The starting design is an antibody Fv that sits across a strand-rich surface and adjoining loops of its target, an integrase catalytic domain-containing protein from Vibrionales.

Target sequence: MLRTIGVIFVSVMLNGCQTSPVESNWLADYRATVISSQLPQELGSVTLVDAKSKANIVTLIFVKKKTLDMDSLIEQVAVSFCDNTEIRLLLESGISYRIITLGKNKIVENLNVISLTQCPH

Starting design: VH: QVQLQESGPGLVKPSQTLSLTCSFSGFLFNDRYQLAGWIRQPSGKGLEWLAHILVSGSANYNPSLKSRLTISKDTSKNQVSLKITSVTAADTAVYFCARSYIDDPKDASWGQGTLVTVSS VL: DIQMTQSTSSLSASVGDRVTITCRASQSVSGYLNWYQQKPGKAVKLLIYWASQLASGVPSRFSGSGSGTDYTLTISSLQQEDFATYFCQQDYNMPYTFGQGTKLEIK

Co-folded model of the target and the binder:
Amino acid sequence: MLRTIGVIFVSVMLNGCQTSPVESNWLADYRATVISSQLPQELGSVTLVDAKSKANIVTLIFVKKKTLDMDSLIEQVAVSFCDNTEIRLLLESGISYRIITLGKNKIVENLNVISLTQCPH
Amino acid sequence: QVQLQESGPGLVKPSQTLSLTCSFSGFLFNDRYQLAGWIRQPSGKGLEWLAHILVSGSANYNPSLKSRLTISKDTSKNQVSLKITSVTAADTAVYFCARSYIDDPKDASWGQGTLVTVSS
Amino acid sequence: DIQMTQSTSSLSASVGDRVTITCRASQSVSGYLNWYQQKPGKAVKLLIYWASQLASGVPSRFSGSGSGTDYTLTISSLQQEDFATYFCQQDYNMPYTFGQGTKLEIK
């Protein structure tokens, strides 16, 4: 079950959230900086190793420790983002998350996007 | 200086397989974030994305053409190739290759294109 | 598939003009919108990526804006070398799709 990993993802993304400024273009830079200051982050079977921003896009780079269904995991994380009031406001301001997943050989295996369009409402 | 050069047959008969090669110079296709792909443009028409491939070999295809397309790479030759099977006149187009980076596309670049005509 | 529409197929302008080209997606592309310049016999050139980001080596007179479904490319002061065809393209969902193009011609 990937539900626990989804909860961990939300916790990592919420760090510093209560102090977020209002402006959308600045928000992605602020989020990436906060996340990057705490790297690397072990999240069970994945490790978050990089966080960066450009425009309204926050790019997160994970390394898998073992085979995972990242598409299913990211789907669960997206639901959790849509249900979290503070993260949902970031998505509504236009923030998009690009999630790049590296395999055991540090090669790109997956790309996933979390944006407002994945929210059911 | 980064350059991409398409190479193709020019003329192909209907029902045959169209083979295209993109040769890279000024860079190596060896960075984990790099991808390379193919786009085509029929005469007087818009651009159509066909496929792309990562350095890892992971590939994605336009679903409308997927059964006829194969993209491949040859890292030792610094090349990416595309095959289109069972061609018809509808496959007549200028074919472009392009490269980009999955994490930051700011340096994306295209070749000049090569015309392929499908005719009896 | 996400359809990209450039409502203007041809546009006449003079050197020095401010030019705006529009692009509409059939659904939100969340800022995953690129602009390309095409001239006959030359490689297609990336101008703008992710709606507003200037690609390497592109002059600052080019800018992009928009969100959701509606995007614009602006050339603040048209130069002789800017007469070309401009395409928008989404890379939010596969298949990646292009607008039909807007040809910018000398008035």

All structures and outcomes come from computational prediction, and none has been confirmed experimentally. Numbering is sequential along each chain.

Heavy-chain CDR-H1 and CDR-H2 gather around the target loop K106–V108. In CDR-H3, heavy-chain I102 lies against hydrophobic strand residues, while D103 and D104 form salt bridges with target K52 and K54. Light-chain Y32, W50 and Y92 together cover target I57, R98 and V113. Each candidate is compared with the parent sequence, the best design at that point.

Relative to the parent sequence, heavy-chain S56L is predicted to strongly disfavor complex formation. This CDR-H2 serine rests against target I107 and hydrogen-bonds to the backbone of V108. Leucine is bulkier and has no hydroxyl, so it probably suits this close approach poorly, although the candidate cannot be placed reliably enough to read its contacts. Serine is retained.

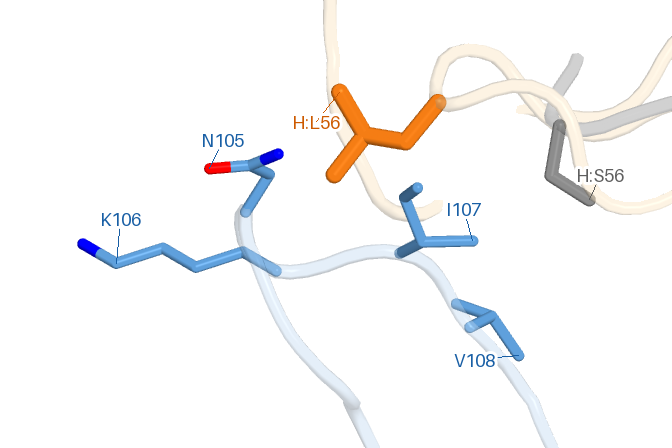
Heavy-chain S56L, with the old side chain in gray, the new one in orange and target N105, K106, I107 and V108 in blue. Dashes in these pictures mark polar contacts in a single prediction; some don't hold up in repeat predictions, and the text doesn't count them.

Light-chain Y32H amounts to a large predicted improvement. Both rings at this CDR-L1 position contact target I57, R98 and V113 and hydrogen-bond to S96, while light-chain Y49 loses its contacts with target K54 in the candidate. The smaller, more polar imidazole may fit this mixed surface better, but the contacts do not explain the size of the gain. The candidate becomes the parent sequence.

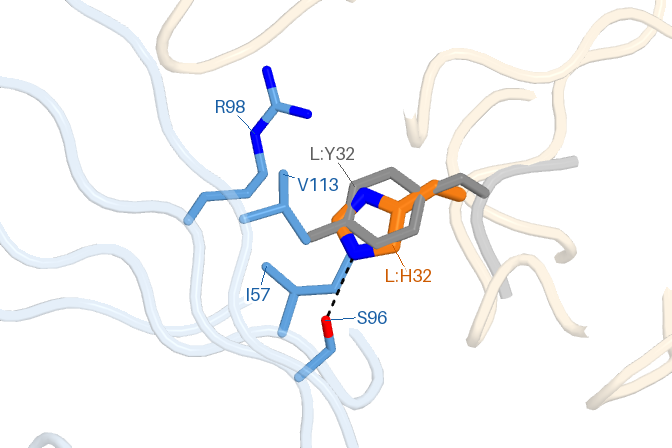
Light-chain Y32H among target I57, S96, R98 and V113.

With heavy-chain D103F, the binder is expected to bind much less avidly. The aspartate forms a salt bridge with target K52, whereas phenylalanine lies against D50, K52, T59 and I61 without offering a charge. The pose shifts, and heavy-chain S56 loses its hydrogen bond to target V108. Broader packing apparently cannot replace the charge pair, and aspartate stays.

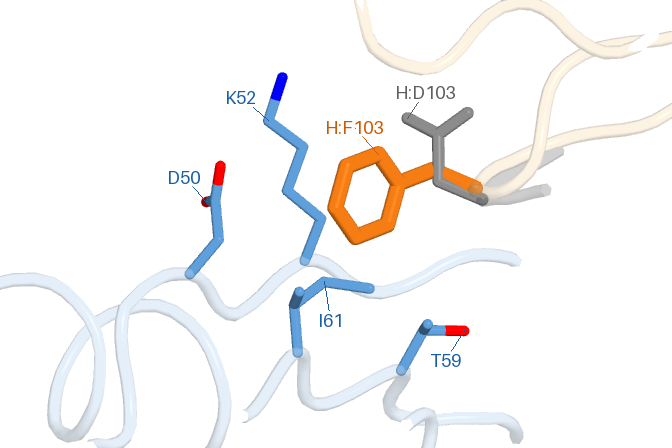
Heavy-chain D103F near target D50, K52, T59 and I61, with the old binder superposed on the new pose.

Compared with the parent sequence, heavy-chain I102M seems to leave predicted complex formation unaffected. Like isoleucine, methionine touches target V108 and L111, and the hydrogen bond from its backbone to target R98 persists. One sizeable hydrophobic side chain appears to stand in for the other, and the mutation is not carried forward.

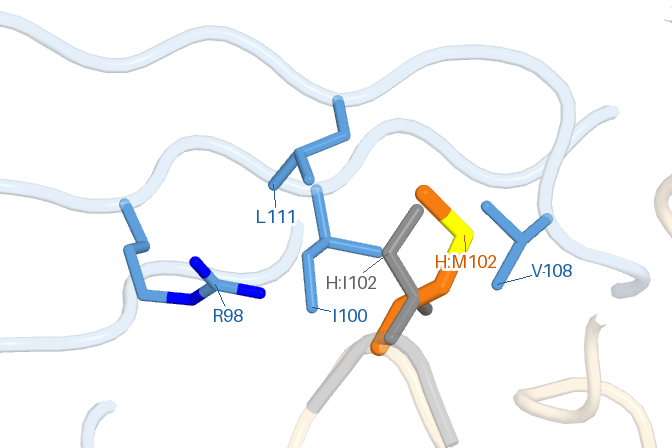
Heavy-chain I102M with target R98, I100, V108 and L111.

For heavy-chain I102A, the computed result is an improvement. Alanine keeps the backbone hydrogen bond to target R98 but contacts I100 in place of V108 and L111. Nearby, heavy-chain Y33 trades target V108 for I100 and L102, and heavy-chain L54 reaches target E109. A side chain smaller than isoleucine or methionine may let the surrounding loops settle more closely. The mutation joins the parent sequence.

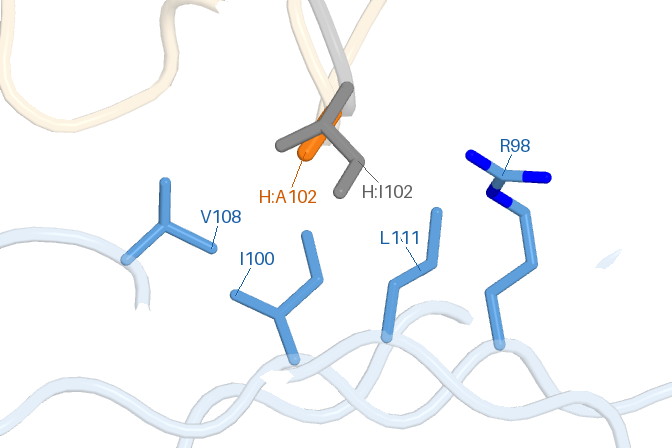
Heavy-chain I102A with target R98, I100, V108 and L111.

With light-chain G31K, the binder is predicted to bind less avidly. This CDR-L1 glycine only grazes target N56 and I57, while lysine packs against N56. The added contact does not explain the decline, though the loop may depend on the small size or backbone freedom of glycine, which is kept.

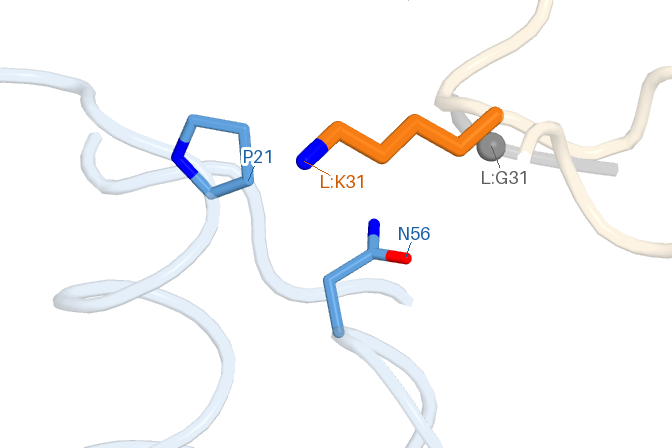
Light-chain G31K beside target P21 and N56.

Relative to the parent sequence, light-chain S28M makes little difference to modelled complex formation. The serine in CDR-L1 has no consistent partner, and methionine extends to T117 in a target helix. A peripheral contact with a small polar residue probably buries too little surface to matter, and serine remains.

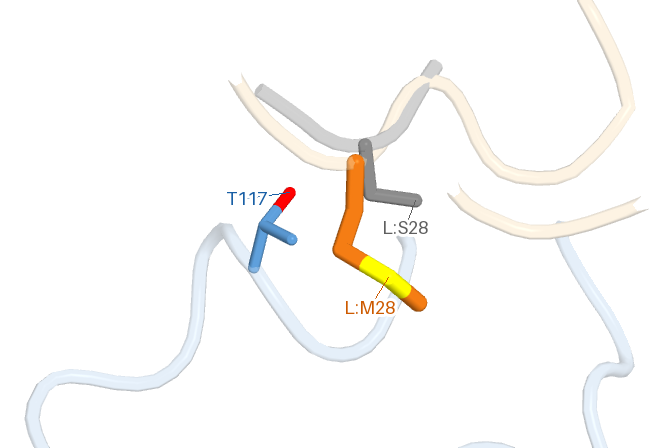
Light-chain S28M beside target T117.

Heavy-chain L54I amounts to a predicted setback. Leucine in CDR-H2 spans target V108 and E109, but isoleucine touches only V108. Heavy-chain Y33 and A102 also pick up target V108, without offsetting the decline. Branching nearer the backbone may limit the side chain's reach along the target strand. The candidate is set aside.

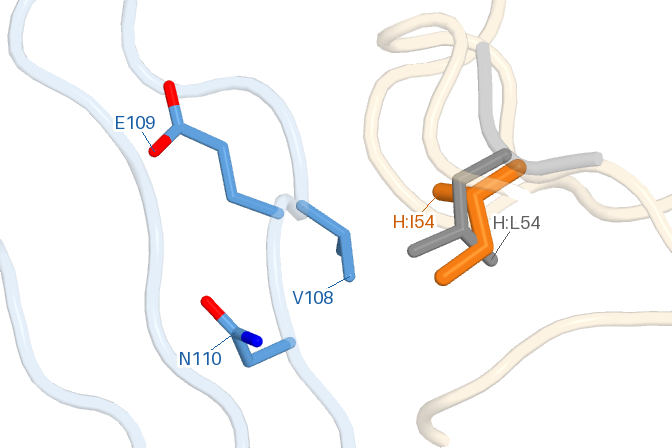
Heavy-chain L54I along target V108, E109 and N110.

With heavy-chain R32I, the binder is expected to bind much as before. Isoleucine gives up the arginine's contact with target K106 but still rests on I107 and keeps the hydrogen bond between its own backbone and that of V108. This CDR-H1 position appears to rely more on its main chain than on its charge. The parent sequence is unchanged.

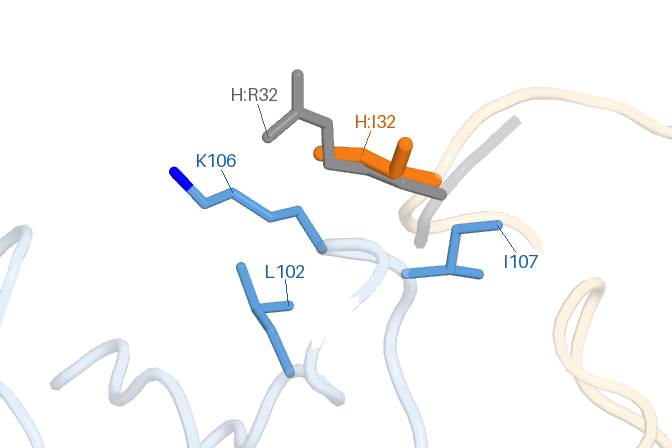
Heavy-chain R32I near target L102, K106 and I107.

Against the parent sequence, heavy-chain L54F is predicted to favor complex formation. Phenylalanine preserves leucine's contacts with both target V108 and E109. Heavy-chain Y33 and A102 gain target V108, but they also do so with isoleucine, so this alone cannot account for the benefit. The broad ring plausibly covers the V108–E109 segment better than either aliphatic residue, even though heavy-chain Y33 and S56 lose target L102 and E109, respectively. The mutation is carried forward.

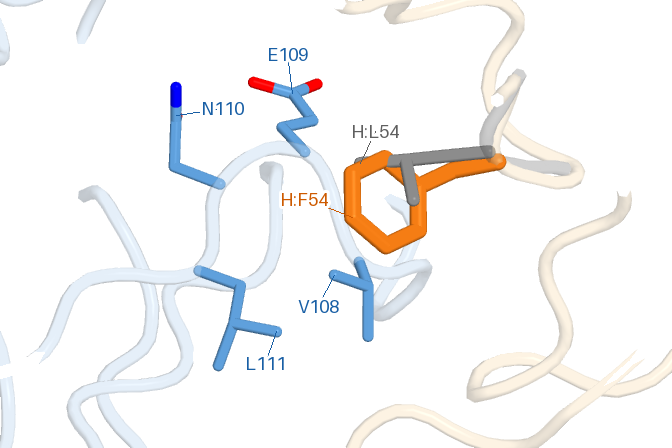
Heavy-chain L54F along target V108, E109, N110 and L111.

For light-chain Y96F, the prediction is a neutral change. The CDR-L3 tyrosine only brushes target L111, and phenylalanine makes no stable contact. The hydroxyl seems to contribute little to the interface, and the parent sequence keeps tyrosine.

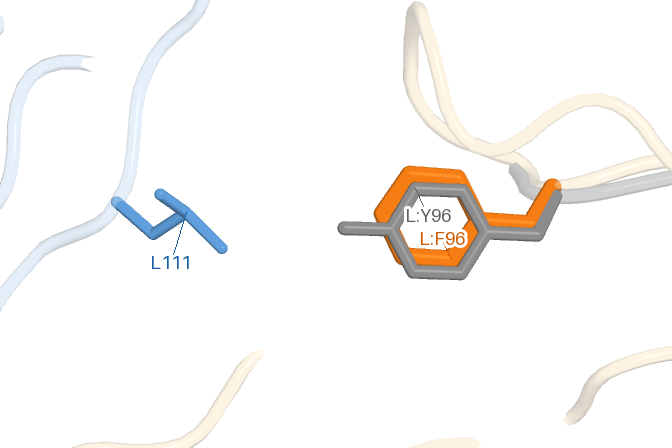
Light-chain Y96F near target L111.

With heavy-chain R32K, modelled binding stays about the same. Lysine reproduces the arginine's packing against target K106 and I107 and its main-chain hydrogen bond with V108. Together with the isoleucine candidate, this suggests a position tolerant of different side chains. Arginine is retained.

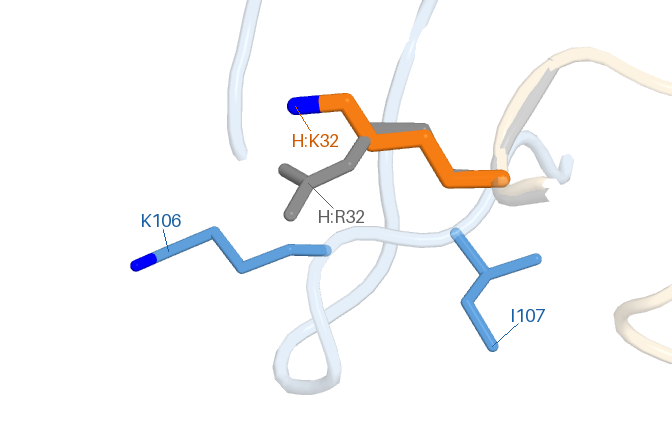
Heavy-chain R32K beside target K106 and I107.

Relative to the parent sequence, light-chain S30Y leaves computed complex formation essentially unchanged. The backbone at this CDR-L1 position hydrogen-bonds to target N56 in both designs. Tyrosine adds packing against target S115 and L116 and a hydrogen bond to T117, but light-chain Y92 loses its own bond to that threonine. The gain and loss may cancel, and the mutation is not adopted.

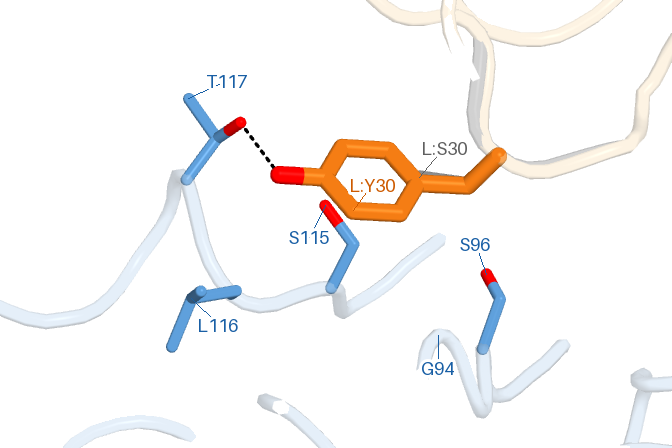
Light-chain S30Y with target G94, S96, S115, L116 and T117.

Heavy-chain Y33M is a neutral change in the prediction. Methionine meets the same target residues as the CDR-H1 tyrosine, namely I61, I100 and V108, which suggests that this patch needs hydrophobic bulk more than an aromatic ring. Elsewhere, heavy-chain D103 gains packing with target K52, while heavy-chain R32 loses target K106 and light-chain H32 loses target R98. Tyrosine stays.

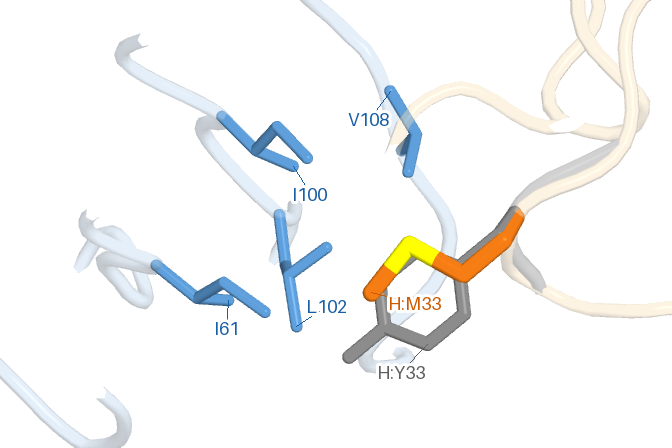
Heavy-chain Y33M among target I61, I100, L102 and V108.

The best design overall combines light-chain Y32H with heavy-chain I102A/L54F. It is predicted to be far better than the starting design, and its interface is modelled with confidence.

Final design: VH: QVQLQESGPGLVKPSQTLSLTCSFSGFLFNDRYQLAGWIRQPSGKGLEWLAHIFVSGSANYNPSLKSRLTISKDTSKNQVSLKITSVTAADTAVYFCARSYADDPKDASWGQGTLVTVSS VL: DIQMTQSTSSLSASVGDRVTITCRASQSVSGHLNWYQQKPGKAVKLLIYWASQLASGVPSRFSGSGSGTDYTLTISSLQQEDFATYFCQQDYNMPYTFGQGTKLEIK

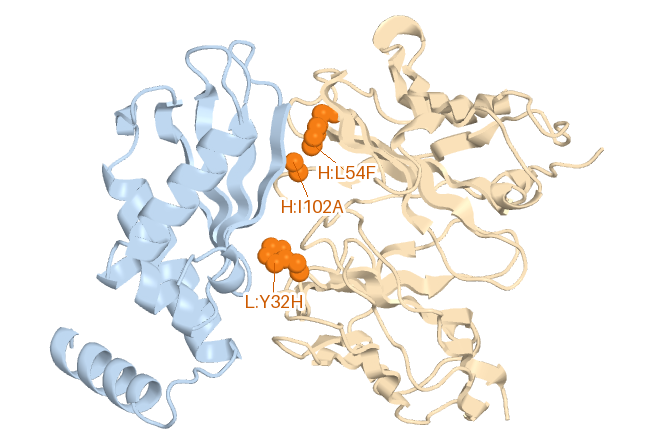
The final complex, with the target in pale blue, the binder in pale orange and the side chains of light-chain Y32H and heavy-chain I102A/L54F as orange spheres.

Against this target, the predictions favor a close fit around target K106–E109. Heavy-chain 56 does best as a serine that bonds to the target backbone, and heavy-chain 54 as a phenylalanine lying over target V108 and E109. Heavy-chain 102 is better small, with its backbone bonded to target R98, while heavy-chain 33 can cover the neighboring hydrophobic patch with tyrosine or methionine. Aspartates at heavy-chain 103 and 104 pair with target K52 and K54. Histidine is preferred to tyrosine at light-chain 32, flanked by light-chain W50 and Y92, whose aromatic contacts are not tested by mutation here.

The predictions disfavor leucine at heavy-chain 56, an aromatic replacement for the charge at heavy-chain 103, β-branched isoleucine at heavy-chain 54 and lysine in place of light-chain G31. They show no clear reward for the exchanges at heavy-chain 32 or light-chain 96, or for extending light-chain 28 or 30 toward target T117.